The surface covered by the nanobody in this design run was formed by several β-strands and the neighbouring loops of a bacterial DUF5666 domain-containing protein. It was rich in aspartate and glutamate, with hydrophobic and aromatic side chains among them. All structures and binding effects described here were inferred by computation, and none was observed experimentally.

The target sequence was: MTRRHVWILLAGAAALAVSGAGRAHHSFQATYDEEAEPIEIEGVVKELVWRNPHSFLRVDVTEADGSVETWVLEWASINQLSEAQLTRTTLLPGQQIVASGLPPRDSGYNRLLLREVTRPSDGWAWRGRVR

The starting nanobody sequence was: EVQLVESGGGLVQPGGSLRLSCAASDYSFSGYTRGWYRQAPGKGREFVAAISFSRSAKYADSVKGRFTISRDNSKNTVYLQMNSLRAEDTAVYYCAAGRAGRKTFDYWGQGTQVTVSS

The two are predicted to dock like this:
């Protein structure tokens, strides 16, 4: 009765094997909790890994105690990002960003499926769904 | 409108143990850094421990080896296991939450009293 999360998890797990065209959605569903509320982080770009099938944004996040932890934000393919007019230099090391995305099913990792990223210094932003 | 609710405080003898819990009412905070601070009468608020989303933990030197912070992200709850308690651990303990990457904590609980006394 206090376990609404159980129902969400069961519904997510029941979304099984679909055609090959849906394969990317199922891979993300296995890694990320698509039913969860997105979580938000802020930090400094460490590296934009520009590659297929998925680019990644590595972000250094400074905690309140001064320690630094690297987060890995899974992003879209080079083609999808290029269609949105991003390039390998759109986000450069040292730039401050705010990002949000879906958490991993295994909460032991600092990892997100990226949904939104903004650069407060100039107001640049990207919003979308990664395939 | 986030509420952080501490529990588990009380009176305990020196050398004893207590376990504090802090539940958050909003699951959007599951990715937040969570921490514990304490404030003894007449003193400023003092850092005790913090834990990241991936469960990387940090401790004040005064509690290392005696206190353990942990979190259950599925319950949006953080814990502080306090062992080998001493009189100087007497304080009001506050849990806190802040967005990963912020230098300060944005949300604080009301506090729970821990008293270590014979």
């Amino acid at each position: 009765m206090t376990r609404r999360h159980v129902w969400i998890l069961l519904a997510g797990a029941a979304a099984l094997a679909v055609s090959g065209a849906g394969r990317a959605h199922h891979s993300f569903q296995a890694t990320y909790d698509e039913e969860a509320e997105p979580i938000e982080i802020e930090g400094v770009v460490k590296e934009l890994v520009w590659r297929n099938p998925h680019s990644f944004l590595r972000v250094d996040v400074t905690e309140a105690d001064g320690s630094v932890e690297t987060w890995v934000l899974e992003w879209a393919s080079i083609n999808q990002l290029s269609e949105a007019q991003l390039t390998r230099t759109t986000l450069l090391p040292g730039q401050q960003i705010v990002a949000s995305g879906l958490p991993p099913r295994d909460s032991g990792y600092n990892r997100l499926l990226l949904r939104e990223v903004t650069r407060p210094s100039d107001g640049w932003a990207w919003r979308g769904r990664v395939r | 409108e986030v509420q952080l609710v501490e529990s588990g405080g009380g009176l305990v003898q020196p050398g004893g143990s207590l376990r504090l819990s802090c539940a958050a009412s909003d699951y959007s905070f599951s990715g937040y850094t969570r921490g514990w601070y304490r404030q003894a009468p007449g003193k400023g608020r003092e850092f005790v421990a913090a834990i990241s989303f991936s469960r990387s933990a940090k401790y004040a030197d005064s509690v290392k080896g005696r206190f353990t912070i942990s979190r259950d992200n599925s319950k949006n709850t953080v814990y502080l296991q306090m062992n080998s308690l001493r009189a100087e651990d007497t304080a009001v303990y506050y849990c806190a939450a802040g967005r990963a990457g912020r230098k300060t904590f944005d949300y604080w609980g009301q506090g729970t009293q821990v008293t270590v006394s014979s």

Residues are numbered sequentially along each chain, without an antibody numbering scheme. In the starting model, the binder's CDR2 lay against the target's Glu69, Trp71 and the loop from Pro104 to Asn110. CDR3 ran beside target residues Glu40 to Glu42 and Thr62 to Ala64, while CDR1 hydrogen bonded to the target's Glu63. Each variant was made from, and compared with, the best design at that point, termed the parent sequence. Replacements always refer to the binder.

The replacement Phe53His, in CDR2, decreased predicted affinity. The phenyl ring had rested against the target's Trp71, Pro104, Ser107 and Tyr109, whereas the histidine variant could not be placed reliably on the target. A smaller, more polar ring was probably a poorer partner for this partly aromatic patch. Phe53 was retained.

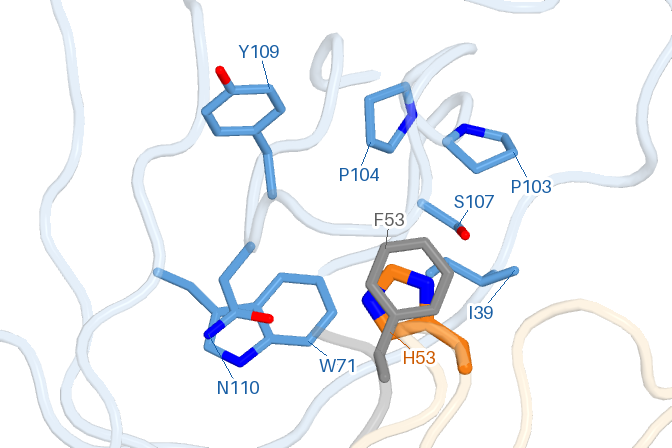
Phe53His near target residues Trp71, Pro104, Ser107 and Tyr109, with the old side chain in gray, the new one in orange and the target's residues in blue. In every panel, a dashed line is a polar contact in that particular model; the description keeps to bonds found in a majority of the models.

With Ser30Arg in CDR1, computed binding went up. The serine had only grazed the target's Ile39, and the arginine made similarly faint contact with the target's Asp33 and Ala36. Elsewhere, the binder's Phe53 exchanged target Trp71 for Ile39, and framework Asn73 lost its hydrogen bond to target Ser107. These contacts did not clearly explain the gain, although added positive charge may have suited the acidic surface. This variant became the parent sequence.

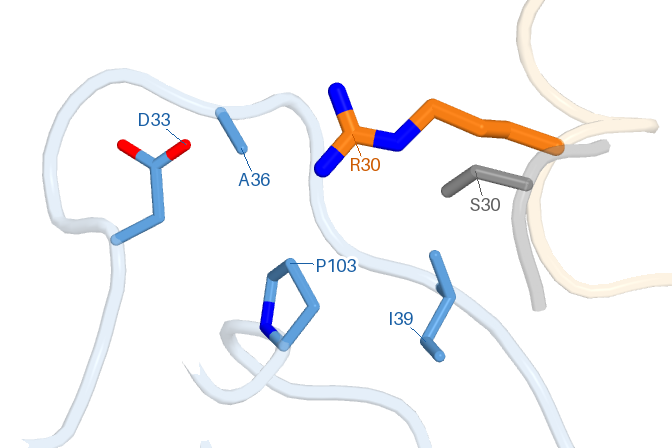
Ser30Arg with target residues Asp33, Ala36, Ile39 and Pro103.

Phe53Tyr left predicted affinity essentially unchanged. Both rings lay against the target's Ile39 and Ser107, but tyrosine contacted Trp71 in place of Pro103 and Pro104. The exchange appeared to be an even one, with no hydrogen bond gained from the added hydroxyl, and the parent sequence was kept.

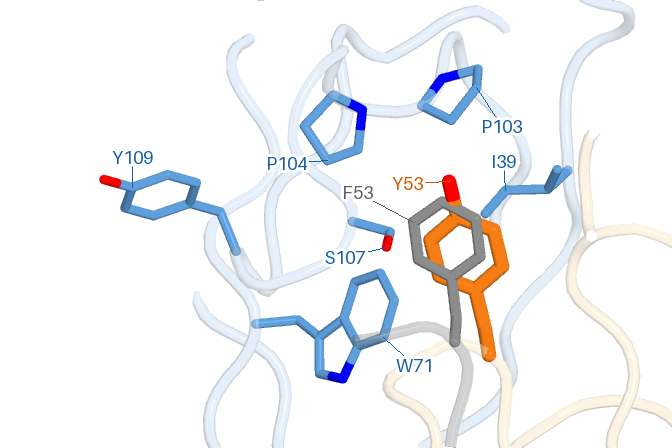
Phe53Tyr with target residues Ile39, Trp71, Pro103, Pro104 and Ser107.

For Arg99Tyr, in CDR3, the predicted effect was strongly negative. The arginine had lain along the target strand from Glu40 to Glu42, forming salt bridges with both glutamates. With tyrosine, no dependable binding orientation emerged. A neutral ring cannot pair with carboxylates as arginine does, so the loss of charge was a likely cause, and the replacement was discarded.

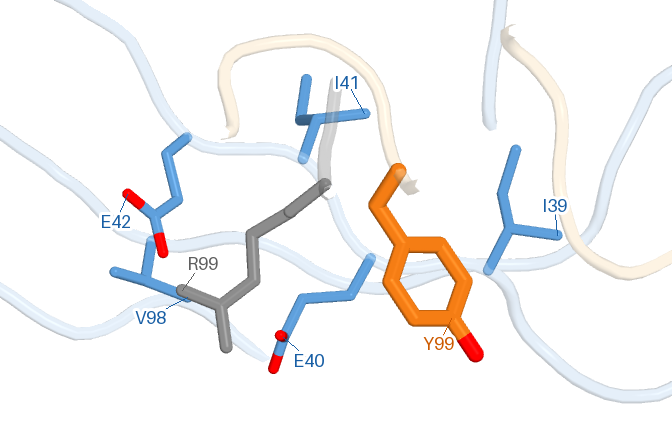
Arg99Tyr with target residues Ile39, Glu40, Ile41 and Glu42.

The combination Gly31Ser/Arg34Met/Ala57Thr, spanning CDR1 and CDR2, greatly improved the modelled interface. Ser31 settled against the target's Ile39, which glycine had scarcely reached, while positions 34 and 57 had no persistent target contact before or after. The binder also shifted as a whole. Its Ser28 gained a hydrogen bond to target Glu37, its Arg30 formed a salt bridge with target Asp33, and its Ala50 met target Asp65. In exchange, the binder's Arg55 lost its hydrogen bond to target Ser107, and its Arg99 left target Glu40. The benefit may have come from this repositioning, but could not be assigned to any one replacement. All three were carried forward.

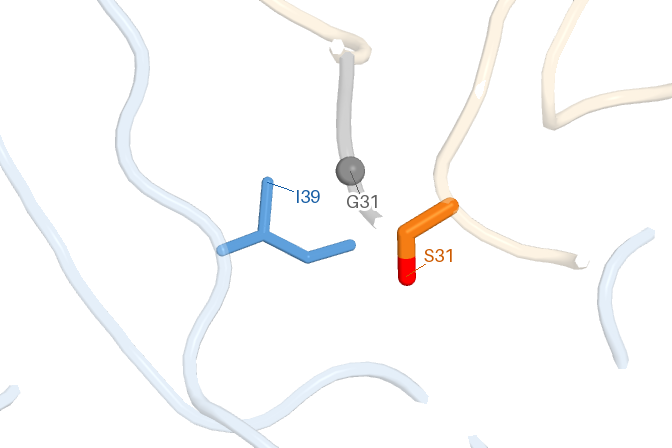
Gly31Ser with target residue Ile39.

Ser52Leu, in CDR2, was expected to enhance affinity. Serine had made only marginal contact with the target's Glu69, whereas leucine lay against both Glu63 and Glu69. The binder's Phe53 also gained contact with target Tyr109, and its Ser54 formed a hydrogen bond to Glu69. Glutamate has a nonpolar stem beneath its charged tip, and leucine plausibly filled space against these stems while leaving the carboxylates available to other partners. Leu52 entered the parent sequence.

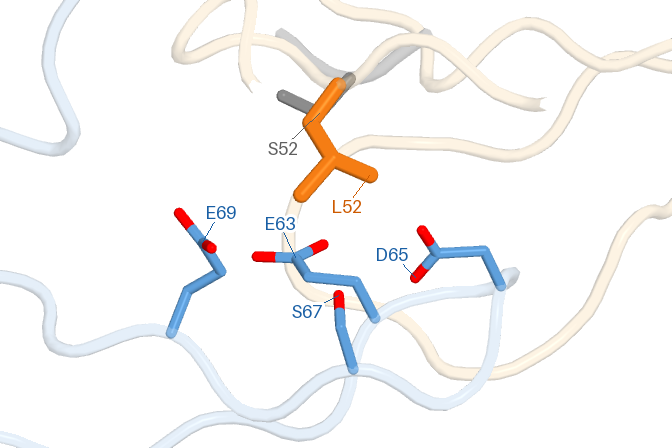
Ser52Leu with target residues Glu63, Asp65, Ser67 and Glu69.

When Thr33Ser/Phe53Tyr was introduced, predicted affinity increased. In CDR1, Thr33 had contacted the target's Ala64, while the smaller serine only brushed Glu63. Tyr53 kept the phenylalanine's contacts with target Trp71, Ser107 and Tyr109, gave up Ile39, Pro104 and Asn110, and added Gly108 and a hydrogen bond to the Tyr109 backbone. The binder's Leu52 reached target Asp65, and its Ser56 bonded to target Glu69. Hydrogen bonds from binder Arg30 to the target's Pro104 backbone and from binder Gly101 to the Glu42 backbone were lost, as was the contact of binder Ser31 with Ile39. Since Phe53Tyr alone had been neutral in an earlier parent, the gain could have reflected Ser33, the intervening changes or a joint effect. Both replacements were adopted.

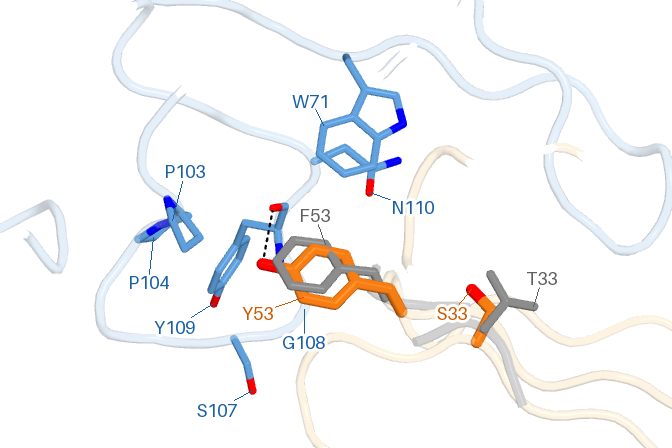
Thr33Ser/Phe53Tyr with target residues Trp71, Ser107, Gly108, Tyr109 and Asn110.

Arg30Ser/Leu52Ser restored two starting residues, and computed binding went down sharply. Arg30 had formed a salt bridge with the target's Asp33 and rested on Ser107, but serine kept only a faint contact with the latter. At position 52, contact with the target's Glu63, Asp65 and Glu69 shrank to a slight touch on Glu69. The short side chains apparently could not span either gap. Their separate costs were not resolved, but the result agreed with the earlier individual gains, and Arg30 and Leu52 stayed.

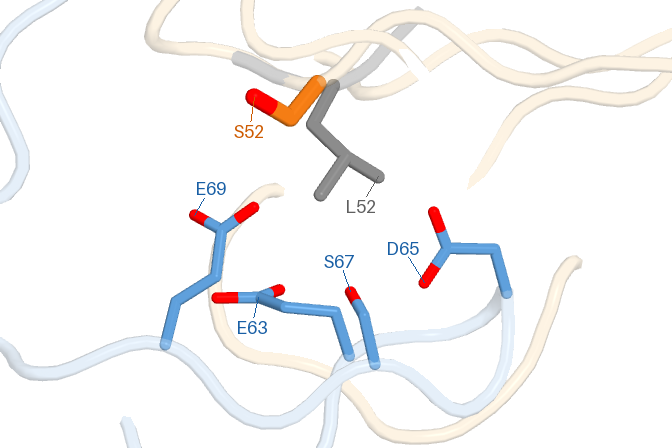
Leu52Ser with target residues Glu63, Asp65, Ser67 and Glu69.

The CDR2 pair Arg55Tyr/Lys58Tyr had a negative predicted effect. Arg55 had hardly engaged the target's Ser107, and Tyr55 lay against Gly108. Lys58 had rested on the target's Asp65 and hydrogen bonded to its backbone, whereas Tyr58 contacted Ser67 and bonded to Glu69. Further contacts formed, including a hydrogen bond from binder Asn73 to target Ser107, but binder Arg30, Leu52 and Tyr53 lost contact with target Ser107, Asp65 and Gly108, respectively. The new interactions may have failed to offset these losses and the removal of two positive charges near an acidic surface. Neither replacement was kept.

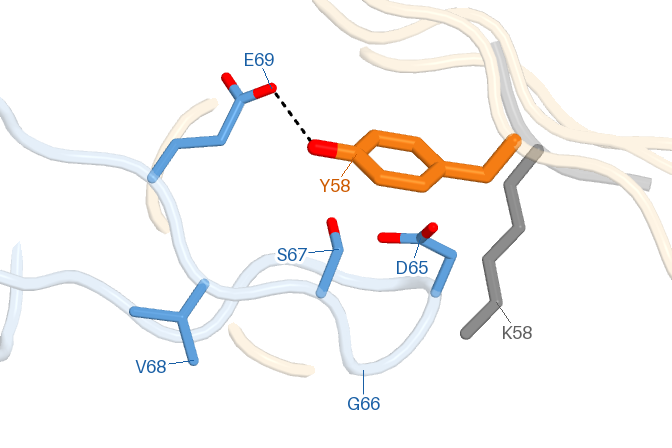
Lys58Tyr with target residues Asp65, Gly66, Ser67 and Glu69.

Ser54Leu was expected to reduce affinity substantially. The CDR2 serine had hydrogen bonded to the target's Glu69, and with leucine the position of the binder became uncertain. Leucine cannot donate a side-chain hydrogen bond and may also have been too large here, even though it had been favourable two residues away. The parent sequence was unchanged.

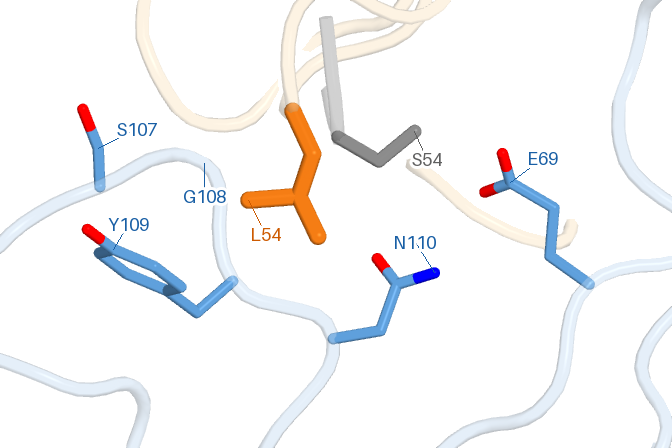
Ser54Leu laid onto the earlier design's pose, with target residues Glu69 and Ser107 to Asn110.

With Tyr53Asp/Ser54His/Phe105Tyr, the modelled interface deteriorated severely. In the parent, Tyr53 had engaged the target's Trp71 and Ser107 to Tyr109, Ser54 had bonded to Glu69, and Phe105 in CDR3 had covered Ala64. The variant gave no trustworthy model of the complex. Exchanging an aromatic ring for a negative charge on this acidic target was a plausible liability, as was enlarging position 54, but the individual effects could not be separated. The set was rejected.

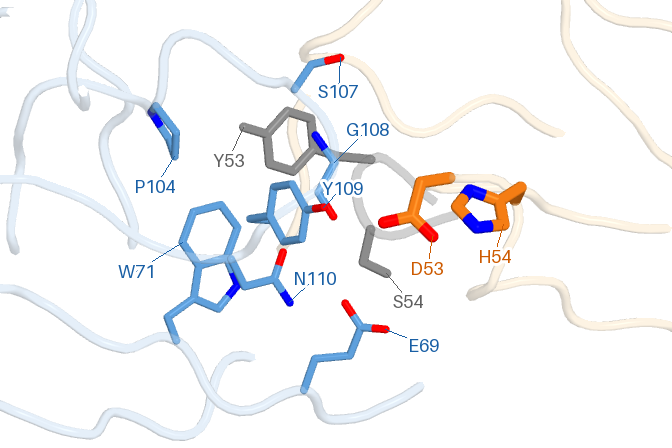
Tyr53Asp and Ser54His laid onto the earlier design's pose, with target residues Glu69, Trp71 and Ser107 to Asn110.

Ser56Thr/Gly101Tyr produced a large decrease in predicted affinity. Ser56 in CDR2 had hydrogen bonded to the target's Glu69, and the backbone of Gly101 in CDR3 to Glu63. The variant's binding mode was poorly defined. Threonine preserves a hydroxyl, whereas tyrosine adds considerable bulk where the main chain approached the target closely. Gly101Tyr was therefore the more suspect change, though it was not tested alone, and neither was carried forward.

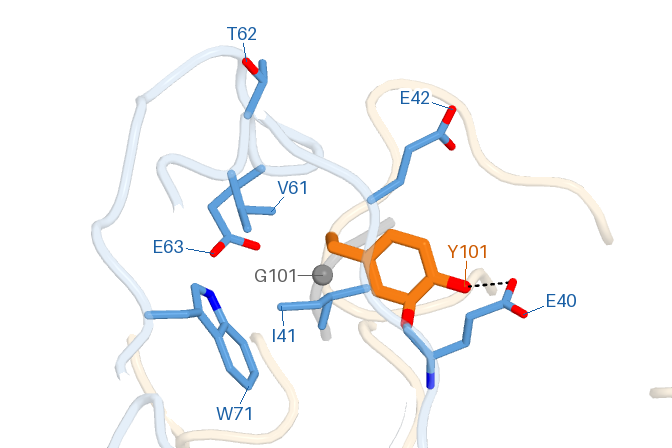
Gly101Tyr with target residues Glu40 to Glu42, Val61 to Glu63 and Trp71.

For Ser54Tyr, computed binding went down markedly. The serine that had bonded to the target's Glu69 gave way to a large ring, and no convincing arrangement of the complex was found. Tyrosine also has a hydroxyl, but holds it much farther from the backbone. Together with the leucine and histidine variants, this suggested that position 54 needed a small hydrogen-bond donor, and serine was retained.

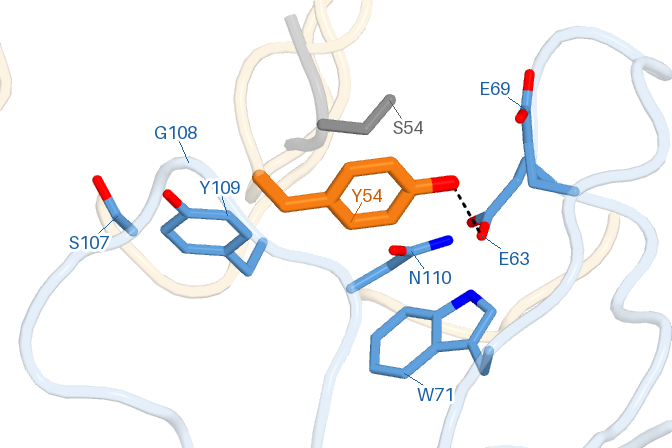
Ser54Tyr with target residues Glu63, Glu69, Trp71 and Ser107 to Asn110.

Tyr53Trp decreased predicted affinity. The indole maintained contact with the target's Trp71, Ser107 and Tyr109, reached Ile39 and Pro104, and hydrogen bonded to Asn110. However, the Gly108 contact and the bond to the Tyr109 backbone disappeared, and the binder's Arg30 came away from Ser107. The broader ring seemingly matched the target loop less well despite its greater reach, so Tyr53 remained.

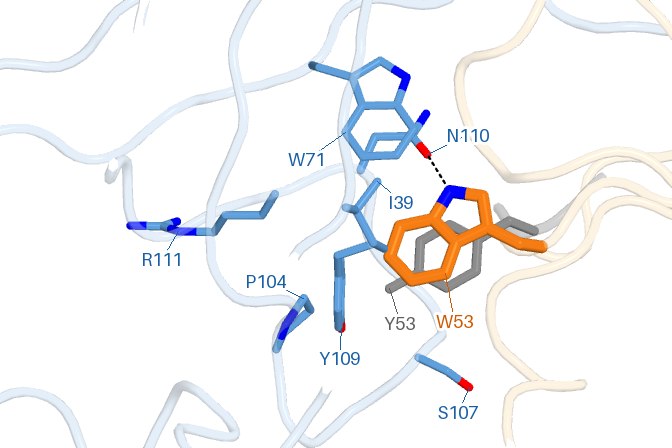
Tyr53Trp with target residues Ile39, Trp71, Pro104, Ser107, Tyr109 and Asn110.

The predicted effect of Leu52Asn was negative. Leucine's close contact with the target's Glu63, Asp65 and Glu69 was exchanged for hydrogen bonds to Asp65, Ser67 and Glu69, and the binder's Arg102 lost its salt bridge with target Glu40. Polar groups must give up bonds to water in order to bond to each other, so the new interactions may have been worth less than the nonpolar contact they displaced. The variant was set aside.

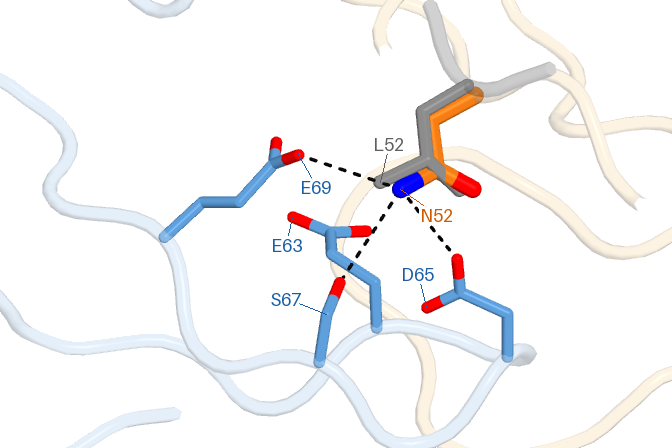
Leu52Asn with target residues Glu63, Asp65, Ser67 and Glu69.

Leu52His caused the modelled interface to deteriorate considerably. Histidine touched the same target residues as leucine, namely Glu63, Asp65 and Glu69, but the neighbouring Tyr53 lost its contacts with target Gly108 and Tyr109, including the backbone hydrogen bond. A new bond from Tyr53 to target Asn110 and a contact between binder Lys58 and target Ser67 apparently did not compensate. The flat, polar ring may have disturbed the seating of CDR2, and leucine was kept.

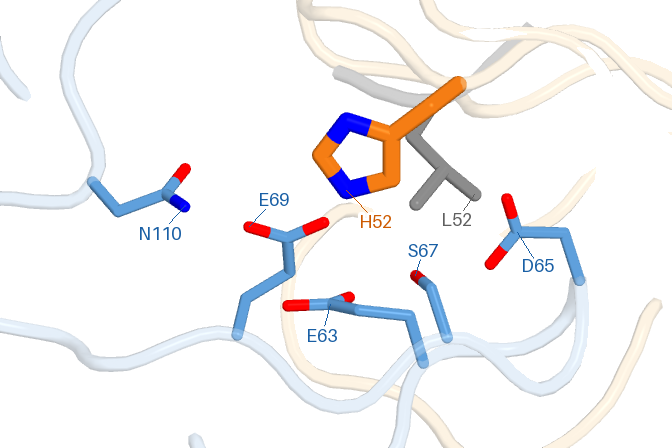
Leu52His with target residues Glu63, Asp65, Ser67, Glu69 and Asn110.

With Arg99Lys, computed binding stayed about level. Arg99 by then formed a salt bridge with the target's Glu37, which lysine reproduced, and the binder's Tyr53 gained a contact with target Ile39. Set beside the earlier tyrosine variant, this suggested that positive charge mattered more here than the exact group carrying it. The parent sequence kept its arginine.

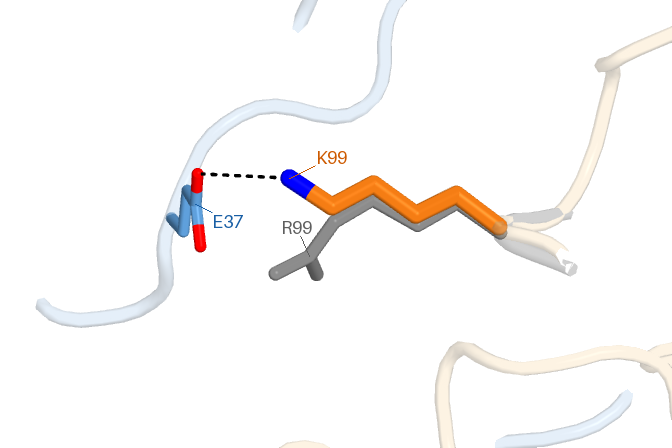
Arg99Lys with target residue Glu37.

Arg30Thr/Lys58Asn/Phe105His was expected to reduce affinity. Thr30 lacked the arginine's salt bridge with the target's Asp33 and only skimmed Ser107. Asn58 stayed against the target's Asp65 but lost the hydrogen bond to its backbone, while His105 contacted Ala64 as phenylalanine had. The loss of two positive side chains and their polar interactions offered a reasonable explanation, although no replacement was isolated, and none was adopted.

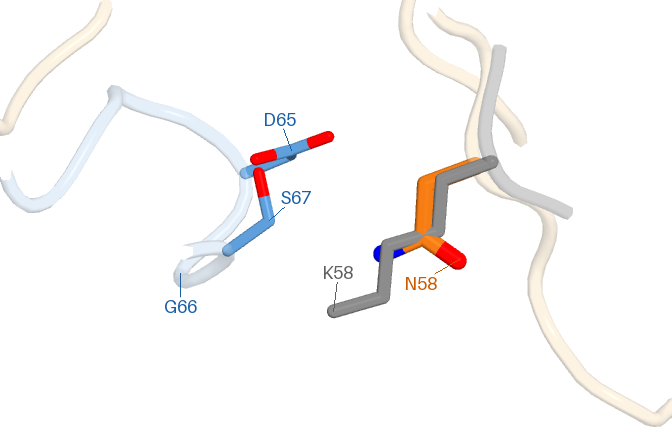
Lys58Asn with target residues Asp65, Gly66 and Ser67.

The best design overall was thus the parent sequence established by Thr33Ser/Phe53Tyr. It differed from the start by Ser30Arg/Gly31Ser/Thr33Ser/Arg34Met/Ser52Leu/Phe53Tyr/Ala57Thr, had much higher predicted affinity, and was modelled with a confident interface.

Its sequence was: EVQLVESGGGLVQPGGSLRLSCAASDYSFRSYSMGWYRQAPGKGREFVAAILYSRSTKYADSVKGRFTISRDNSKNTVYLQMNSLRAEDTAVYYCAAGRAGRKTFDYWGQGTQVTVSS

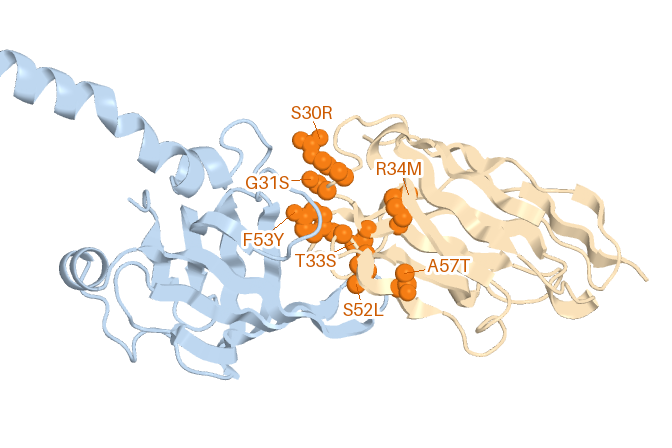
The whole final complex, with the target in pale blue, the binder in pale orange and the side chains that differ from the start as orange spheres.

Taken together, the predictions favoured a binder with a closely fitted CDR2 flanked by positive charges. In CDR2, they favoured leucine at position 52 against the target's Glu63, Asp65 and Glu69, and tyrosine at 53 against Trp71 and Ser107 to Tyr109, although phenylalanine had done equally well in an earlier parent. Small hydroxyl side chains at 54 and 56 bonded to Glu69, with the evidence strongest for Ser54. Around this core, the preferred design placed Arg30 at the target's Asp33, Arg99 at Glu37 (where lysine served equally), Arg102 at Glu40 and Lys58 at Asp65. The backbone of its Gly101 met target Glu63, and its Phe105 covered Ala64.

The predictions disfavoured polar residues at binder position 52, histidine or tryptophan at 53, bulk at 54 and loss of the charge at 99. On the weaker evidence of combined replacements, they also argued against an acidic residue at 53, a large side chain at 101 and removal of the positive charges at 30 and 58. Additional contacts were no guarantee of better computed binding when they displaced those that seated CDR2 on the target.